# A nanobody against a C-deglycosylation enzyme beta subunit

This site asks a binder to cover exposed hydrocarbon while accommodating the charged side chains and backbone polar groups around it. It spans helix, strand and loop on the beta subunit of a C-deglycosylation enzyme from Chloroflexota. All structures and binding changes described here come from computer prediction, not measurement.

The target sequence, possibly a single domain, is: MKVPAFLLKRLFVKGSLRNTSGGFEFKLKNQLGSGYAYGLLPLVVDGEEVPADRSTFSINGKTMTFTEVSKESPASLAMNKEATIAVEGQTLAPGAHKVKMGFIVTGLGELRFDLVDNVVDG

The starting nanobody is: QVQLVESGGGLVQAGGSLRLSCAASGYTPNRPIVGWFRQAPGKEREGVAAMLYSFGRTLYADSVKGRFTISRDKGKNTVYLQMDSLKPEDTATYYCAASTLKSERSTTYHWGQGTQVTVSS

Numbering runs sequentially along each chain, without an antibody scheme. Mutations are always in the nanobody. Each variant is built on, and compared with, the working design, the best one so far.

## The CDR2 and CDR3 contacts

Changing leucine 59 to tyrosine and tyrosine 109 to leucine is expected to hurt binding severely. Leu59 in CDR2 rests against target Leu7 and Arg10, while Tyr109 in CDR3 only grazes the target. The variant has no reliable bound model; a ring at 59 may crowd the target helix.

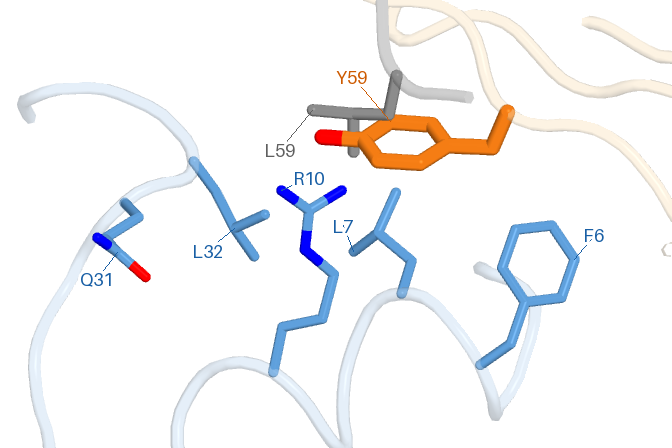
Leucine 59 to tyrosine near target Leu7 and Arg10, with the old side chain gray, the new one orange and target residues blue. Here and below, any dashes link polar atoms that lie close in one sampled model; the text follows the consensus of the predictions, so the two can differ.

Phenylalanine 55 to aspartate, with arginine 105 to threonine, is also expected to hurt greatly. Phe55 covers target Leu32, Gly33, Val105 and Leu108, and the binder's Arg105 leans on target Ile104. No dependable pose emerges, plausibly because a carboxylate is costly to bury among leucines.

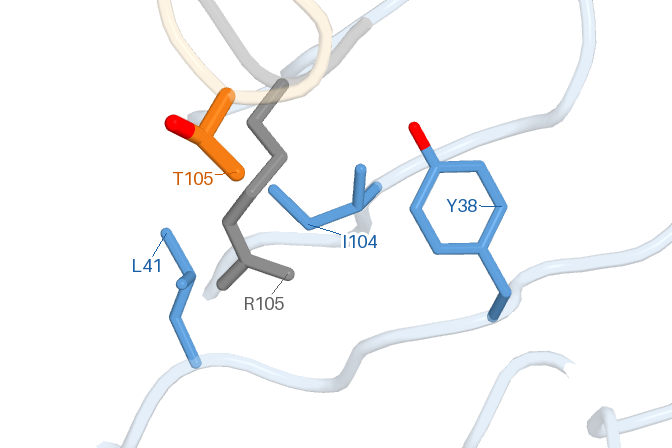
Arginine 105 to threonine, overlaid on the earlier pose near target Tyr38 and Ile104.

The next variant takes phenylalanine 55 to histidine and threonine 107 to phenylalanine, and is expected to hurt badly. Histidine offers the leucine patch a smaller, more polar ring, and phenylalanine lacks the hydroxyl with which Thr107 bonds to the backbone of target Glu110. Either could explain why the placement becomes uncertain.

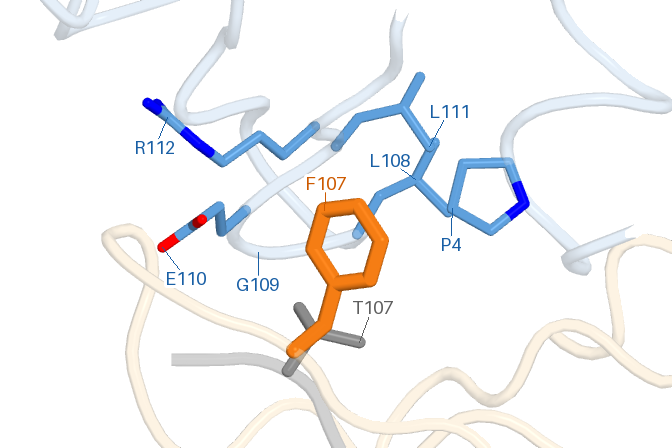
Threonine 107 to phenylalanine, overlaid on the earlier pose near target Gly109 and Glu110.

Serine 54 to alanine and phenylalanine 55 to serine are together expected to do great harm. Ser54 only brushes target Gly107 and Leu108, so removing the ring at 55 seems the likelier reason that no convincing complex forms.

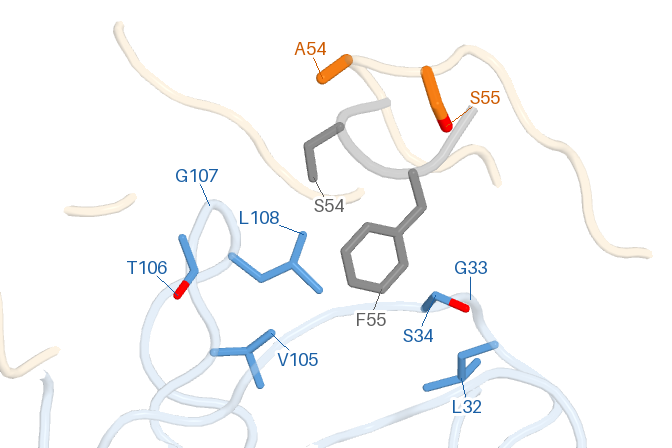
Serine 54 to alanine and phenylalanine 55 to serine, overlaid on the earlier pose near target Leu32 and Leu108.

With leucine 52 to aspartate and arginine 105 to leucine, predicted binding falls steeply. Leu52 lies at the fringe of target Leu7 and Leu32, a poor setting for a charge. Leucine at 105 could in principle still meet target Ile104, but the variant yields no trustworthy pose.

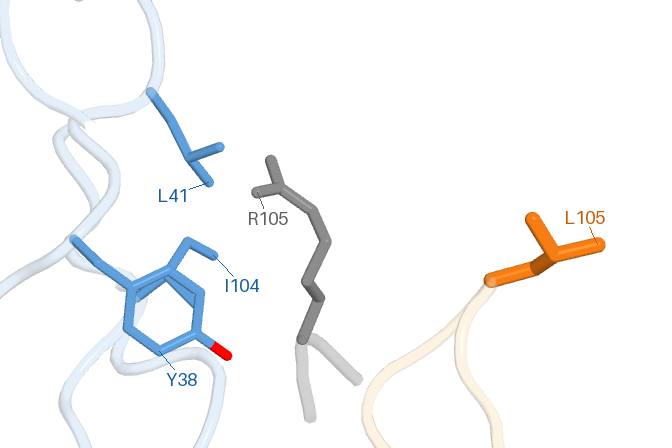
Arginine 105 to leucine, overlaid on the earlier pose near target Tyr38 and Ile104.

Pairing leucine 52 with a change to alanine and tyrosine 109 with a change to proline is expected to hurt heavily. Both original residues touch the target only lightly, so their contacts do not explain the loss of a reliable pose. Proline may distort CDR3.

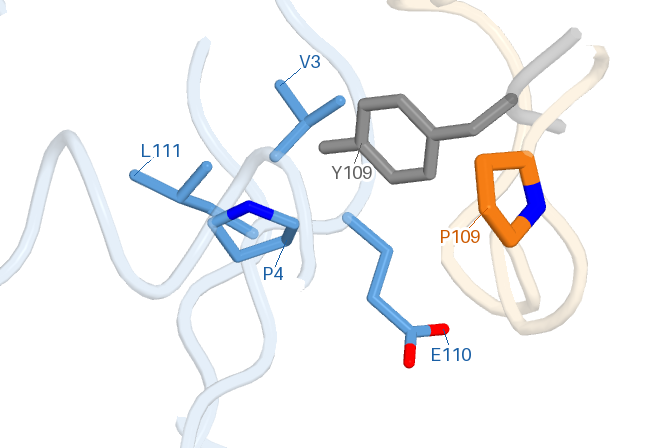
Tyrosine 109 to proline, overlaid on the earlier pose near target Glu110 and Leu111.

Isoleucine 33 to arginine, alongside phenylalanine 55 to tyrosine, is expected to hurt severely. Both original side chains lie on target Leu108. The mutations bring a charge and a hydroxyl toward that nonpolar surface, and the binder cannot be placed with confidence. Tyrosine's own effect is unknown.

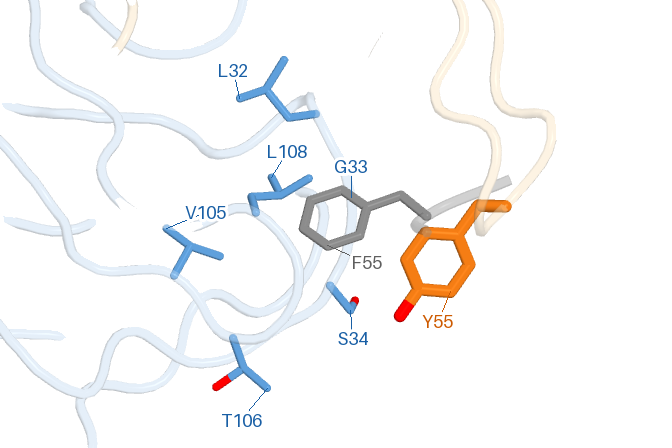
Phenylalanine 55 to tyrosine, overlaid on the earlier pose near target Leu32 and Leu108.

## The surface around target Leu32 and Leu108

Changing leucine 52 to isoleucine and threonine 58 to serine is expected to help. Where leucine only skims target Leu7 and Leu32, isoleucine packs against both and reaches target Leu108. The binder's Ile33 shifts from target Leu108 to Leu7. Position 58 makes no lasting contact before or after, which suggests, without proving, that the branched shape at 52 supplies the gain. This variant becomes the working design.

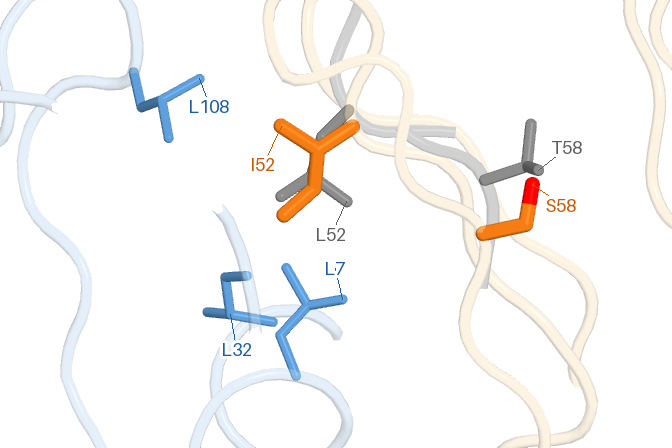
Leucine 52 to isoleucine and threonine 58 to serine, with target Leu7, Leu32 and Leu108.

Isoleucine 52 to threonine, with leucine 59 to isoleucine, is expected to hurt. Threonine keeps the branching but is smaller and polar, and it retains only target Leu32. Position 59 trades target Leu32 for Leu7, and the binder's Phe55 also leaves Leu32. New contacts with the target helix apparently fail to compensate.

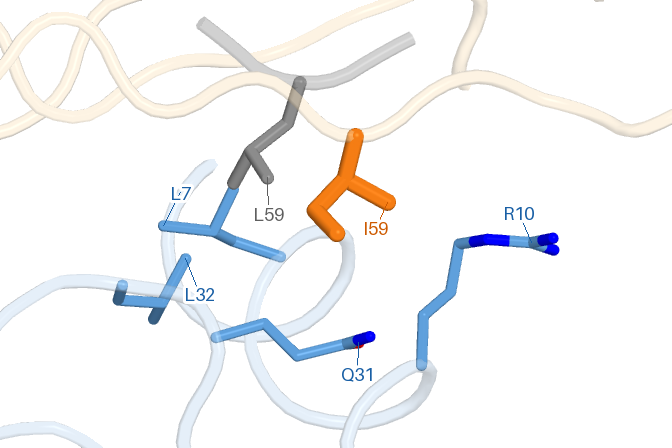
Leucine 59 to isoleucine, with target Leu7, Arg10 and Leu32.

Proline 32 to serine and phenylalanine 55 to tryptophan are together expected to help. The indole keeps target Leu32, Gly33 and Leu108 and extends to Ser34, while serine largely gives up proline's contact with Leu108. The binder's Ile33 moves from target Leu7 onto Val3, Pro4 and Leu111. The broader ring, a more flexible CDR1, or both may be responsible. Both mutations enter the working design.

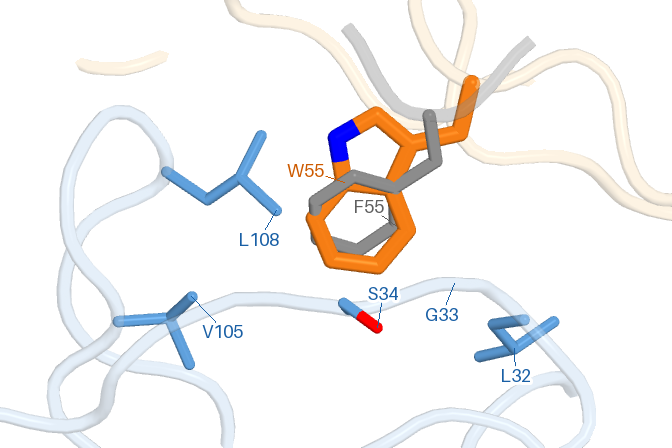
Phenylalanine 55 to tryptophan, with target Leu32, Gly33, Ser34 and Leu108.

A variant carrying arginine 31 to glutamate and tryptophan 55 to valine is expected to hurt greatly. Arg31 has only a glancing contact with target Gly107 and Leu108. Valine is nonpolar but probably too short to span the surface under the indole, and no reliable pose remains.

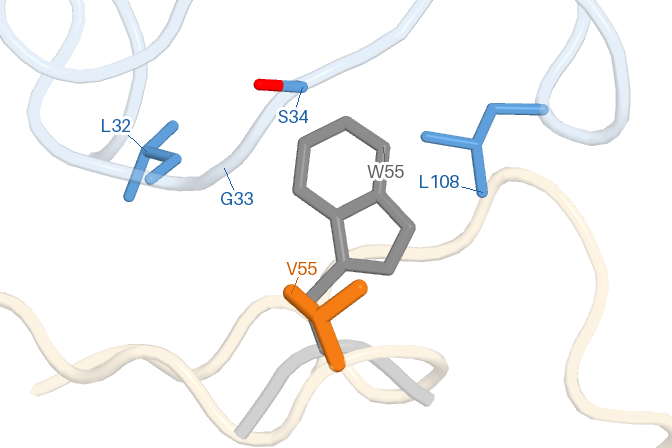
Tryptophan 55 to valine, overlaid on the earlier pose near target Leu32 and Leu108.

Predicted binding drops sharply with arginine 31 to serine and isoleucine 52 to proline. The pose becomes uncertain, perhaps because proline constrains CDR2 and cannot bridge target Leu7, Leu32 and Leu108 as isoleucine does. A role for Arg31 cannot be excluded.

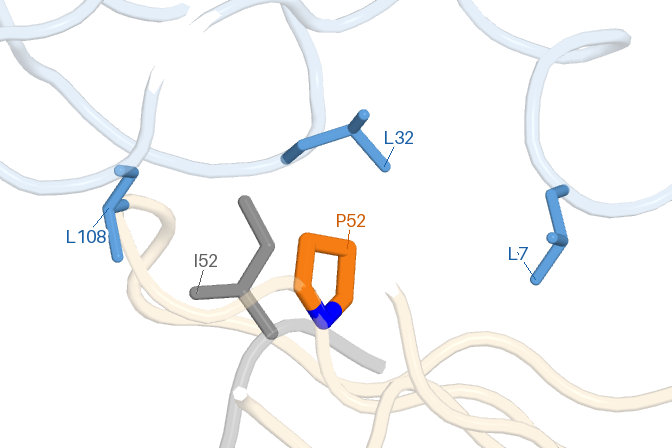
Isoleucine 52 to proline, with target Leu7, Leu32 and Leu108.

## The amino-terminal helix and the polar rim

Isoleucine 33 to threonine, combined with arginine 105 to aspartate, is expected to hurt severely. In the working design, the binder's Arg105 packs against target Ile104 and holds Glu110 through a salt bridge and a backbone hydrogen bond. Aspartate would repel that glutamate, and threonine offers less hydrocarbon to target Val3, Pro4 and Leu111. No dependable complex results.

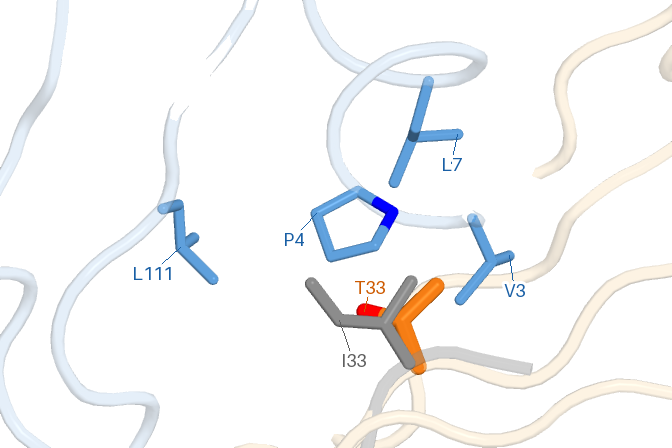
Isoleucine 33 to threonine, overlaid on the earlier pose near target Val3, Pro4 and Leu111.

Leucine 59 to asparagine and arginine 105 to lysine are likewise expected to do great harm. Leu59 now touches target Leu7, Arg10, Gln31 and Leu32, where an amide would replace nonpolar packing. Lysine keeps the positive charge, yet the pose is unreliable, so charge alone does not rescue this pair.

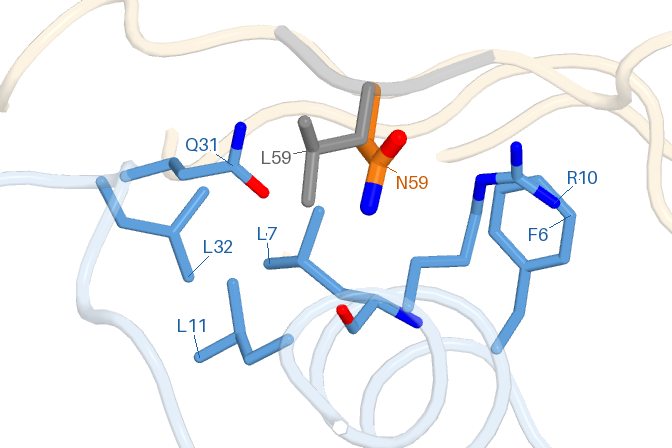
Leucine 59 to asparagine, overlaid on the earlier pose near target Leu7, Arg10 and Leu32.

Changing isoleucine 33 to glutamate and glutamate 104 to tyrosine is expected to hurt badly. The binder's Glu104 forms a salt bridge with target Lys71, and its backbone bonds to target Tyr38. The variant removes that carboxylate and adds one at a nonpolar contact; either may be why it finds no convincing placement.

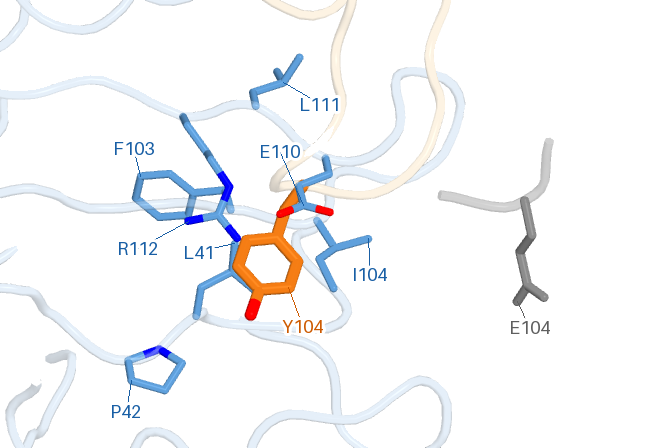
Glutamate 104 to tyrosine, overlaid on the earlier pose near target Ile104 and Glu110.

Leucine 101 to isoleucine, with glutamate 104 to lysine, is expected to hurt. Isoleucine extends the contact at target Gly107 to Leu108 and Gly109. Lysine, however, puts a positive charge near target Lys71, and the backbone bonds to target Tyr38 and Glu110 disappear. Repulsion probably outweighs the added packing.

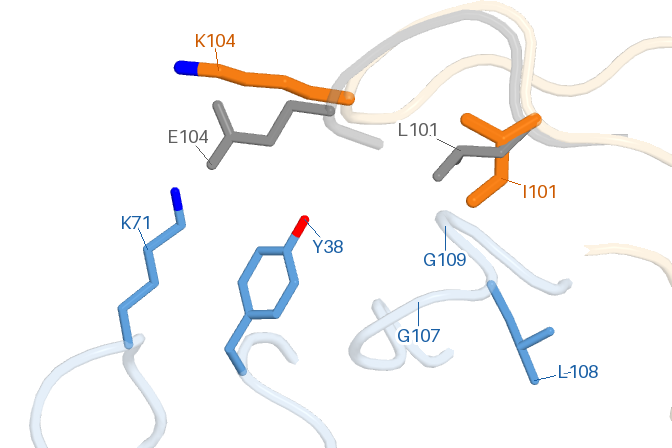
Leucine 101 to isoleucine and glutamate 104 to lysine, with target Tyr38, Lys71 and Leu108.

Methionine 51 to tyrosine and arginine 57 to lysine are expected to hurt greatly. Position 51 loses its faint contact with target Leu7. Lysine keeps arginine's packing on target Leu32 and bonds to its backbone, but leaves target Met79. Despite new contacts near the target's amino terminus, the binder's Ile33 loses target Pro4 and Leu111, and Ile52 loses target Leu32, suggesting that the binder sits less snugly.

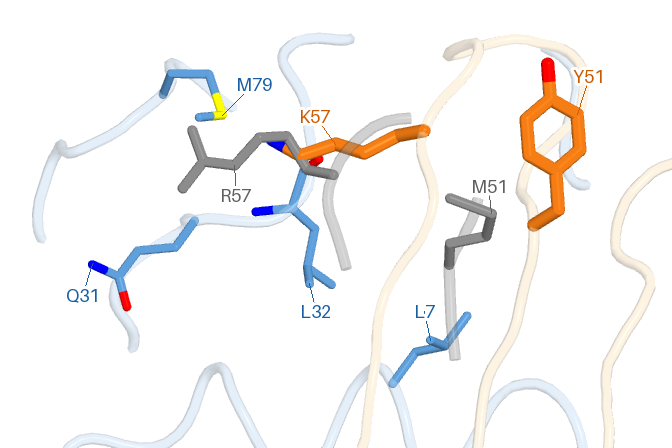
Methionine 51 to tyrosine and arginine 57 to lysine, with target Leu7, Leu32 and Met79.

## The whole interface

The best design carries proline 32 to serine, leucine 52 to isoleucine, phenylalanine 55 to tryptophan and threonine 58 to serine. It is predicted to bind far better than the starting nanobody, though confidence in its interface is only moderate.

Its sequence is: QVQLVESGGGLVQAGGSLRLSCAASGYTPNRSIVGWFRQAPGKEREGVAAMIYSWGRSLYADSVKGRFTISRDKGKNTVYLQMDSLKPEDTATYYCAASTLKSERSTTYHWGQGTQVTVSS

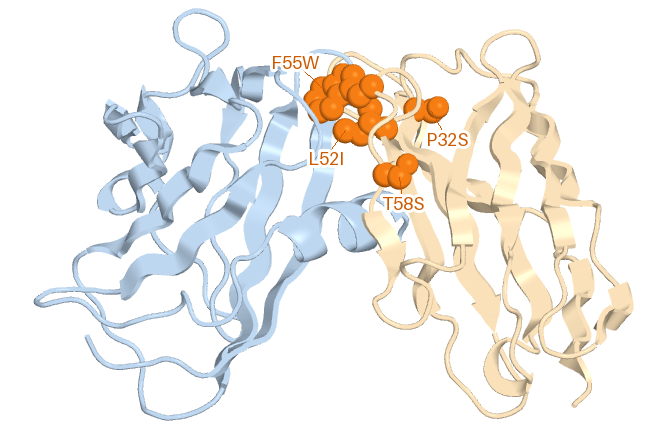
The final complex, with the target pale blue, the binder pale orange and side chains that differ from the start as orange spheres.

Because every variant pairs two mutations, preferences at single positions are inferences. The predictions favor a nonpolar center on the binder: a broad aromatic such as Trp55 over target Leu32 through Ser34 and Leu108, Ile52 among the target's leucines, Ile33 against target Val3, Pro4 and Leu111, and Leu59 beside target Leu7 and Arg10.

At the rim, they favor complementary charges, with the binder's Glu104 facing target Lys71 and its Arg105 facing target Glu110. Keeping Met51 and Arg57 is also favored. They disfavor small or charged residues in the nonpolar center, proline at binder position 52 or 109, and like charges facing each other across the rim.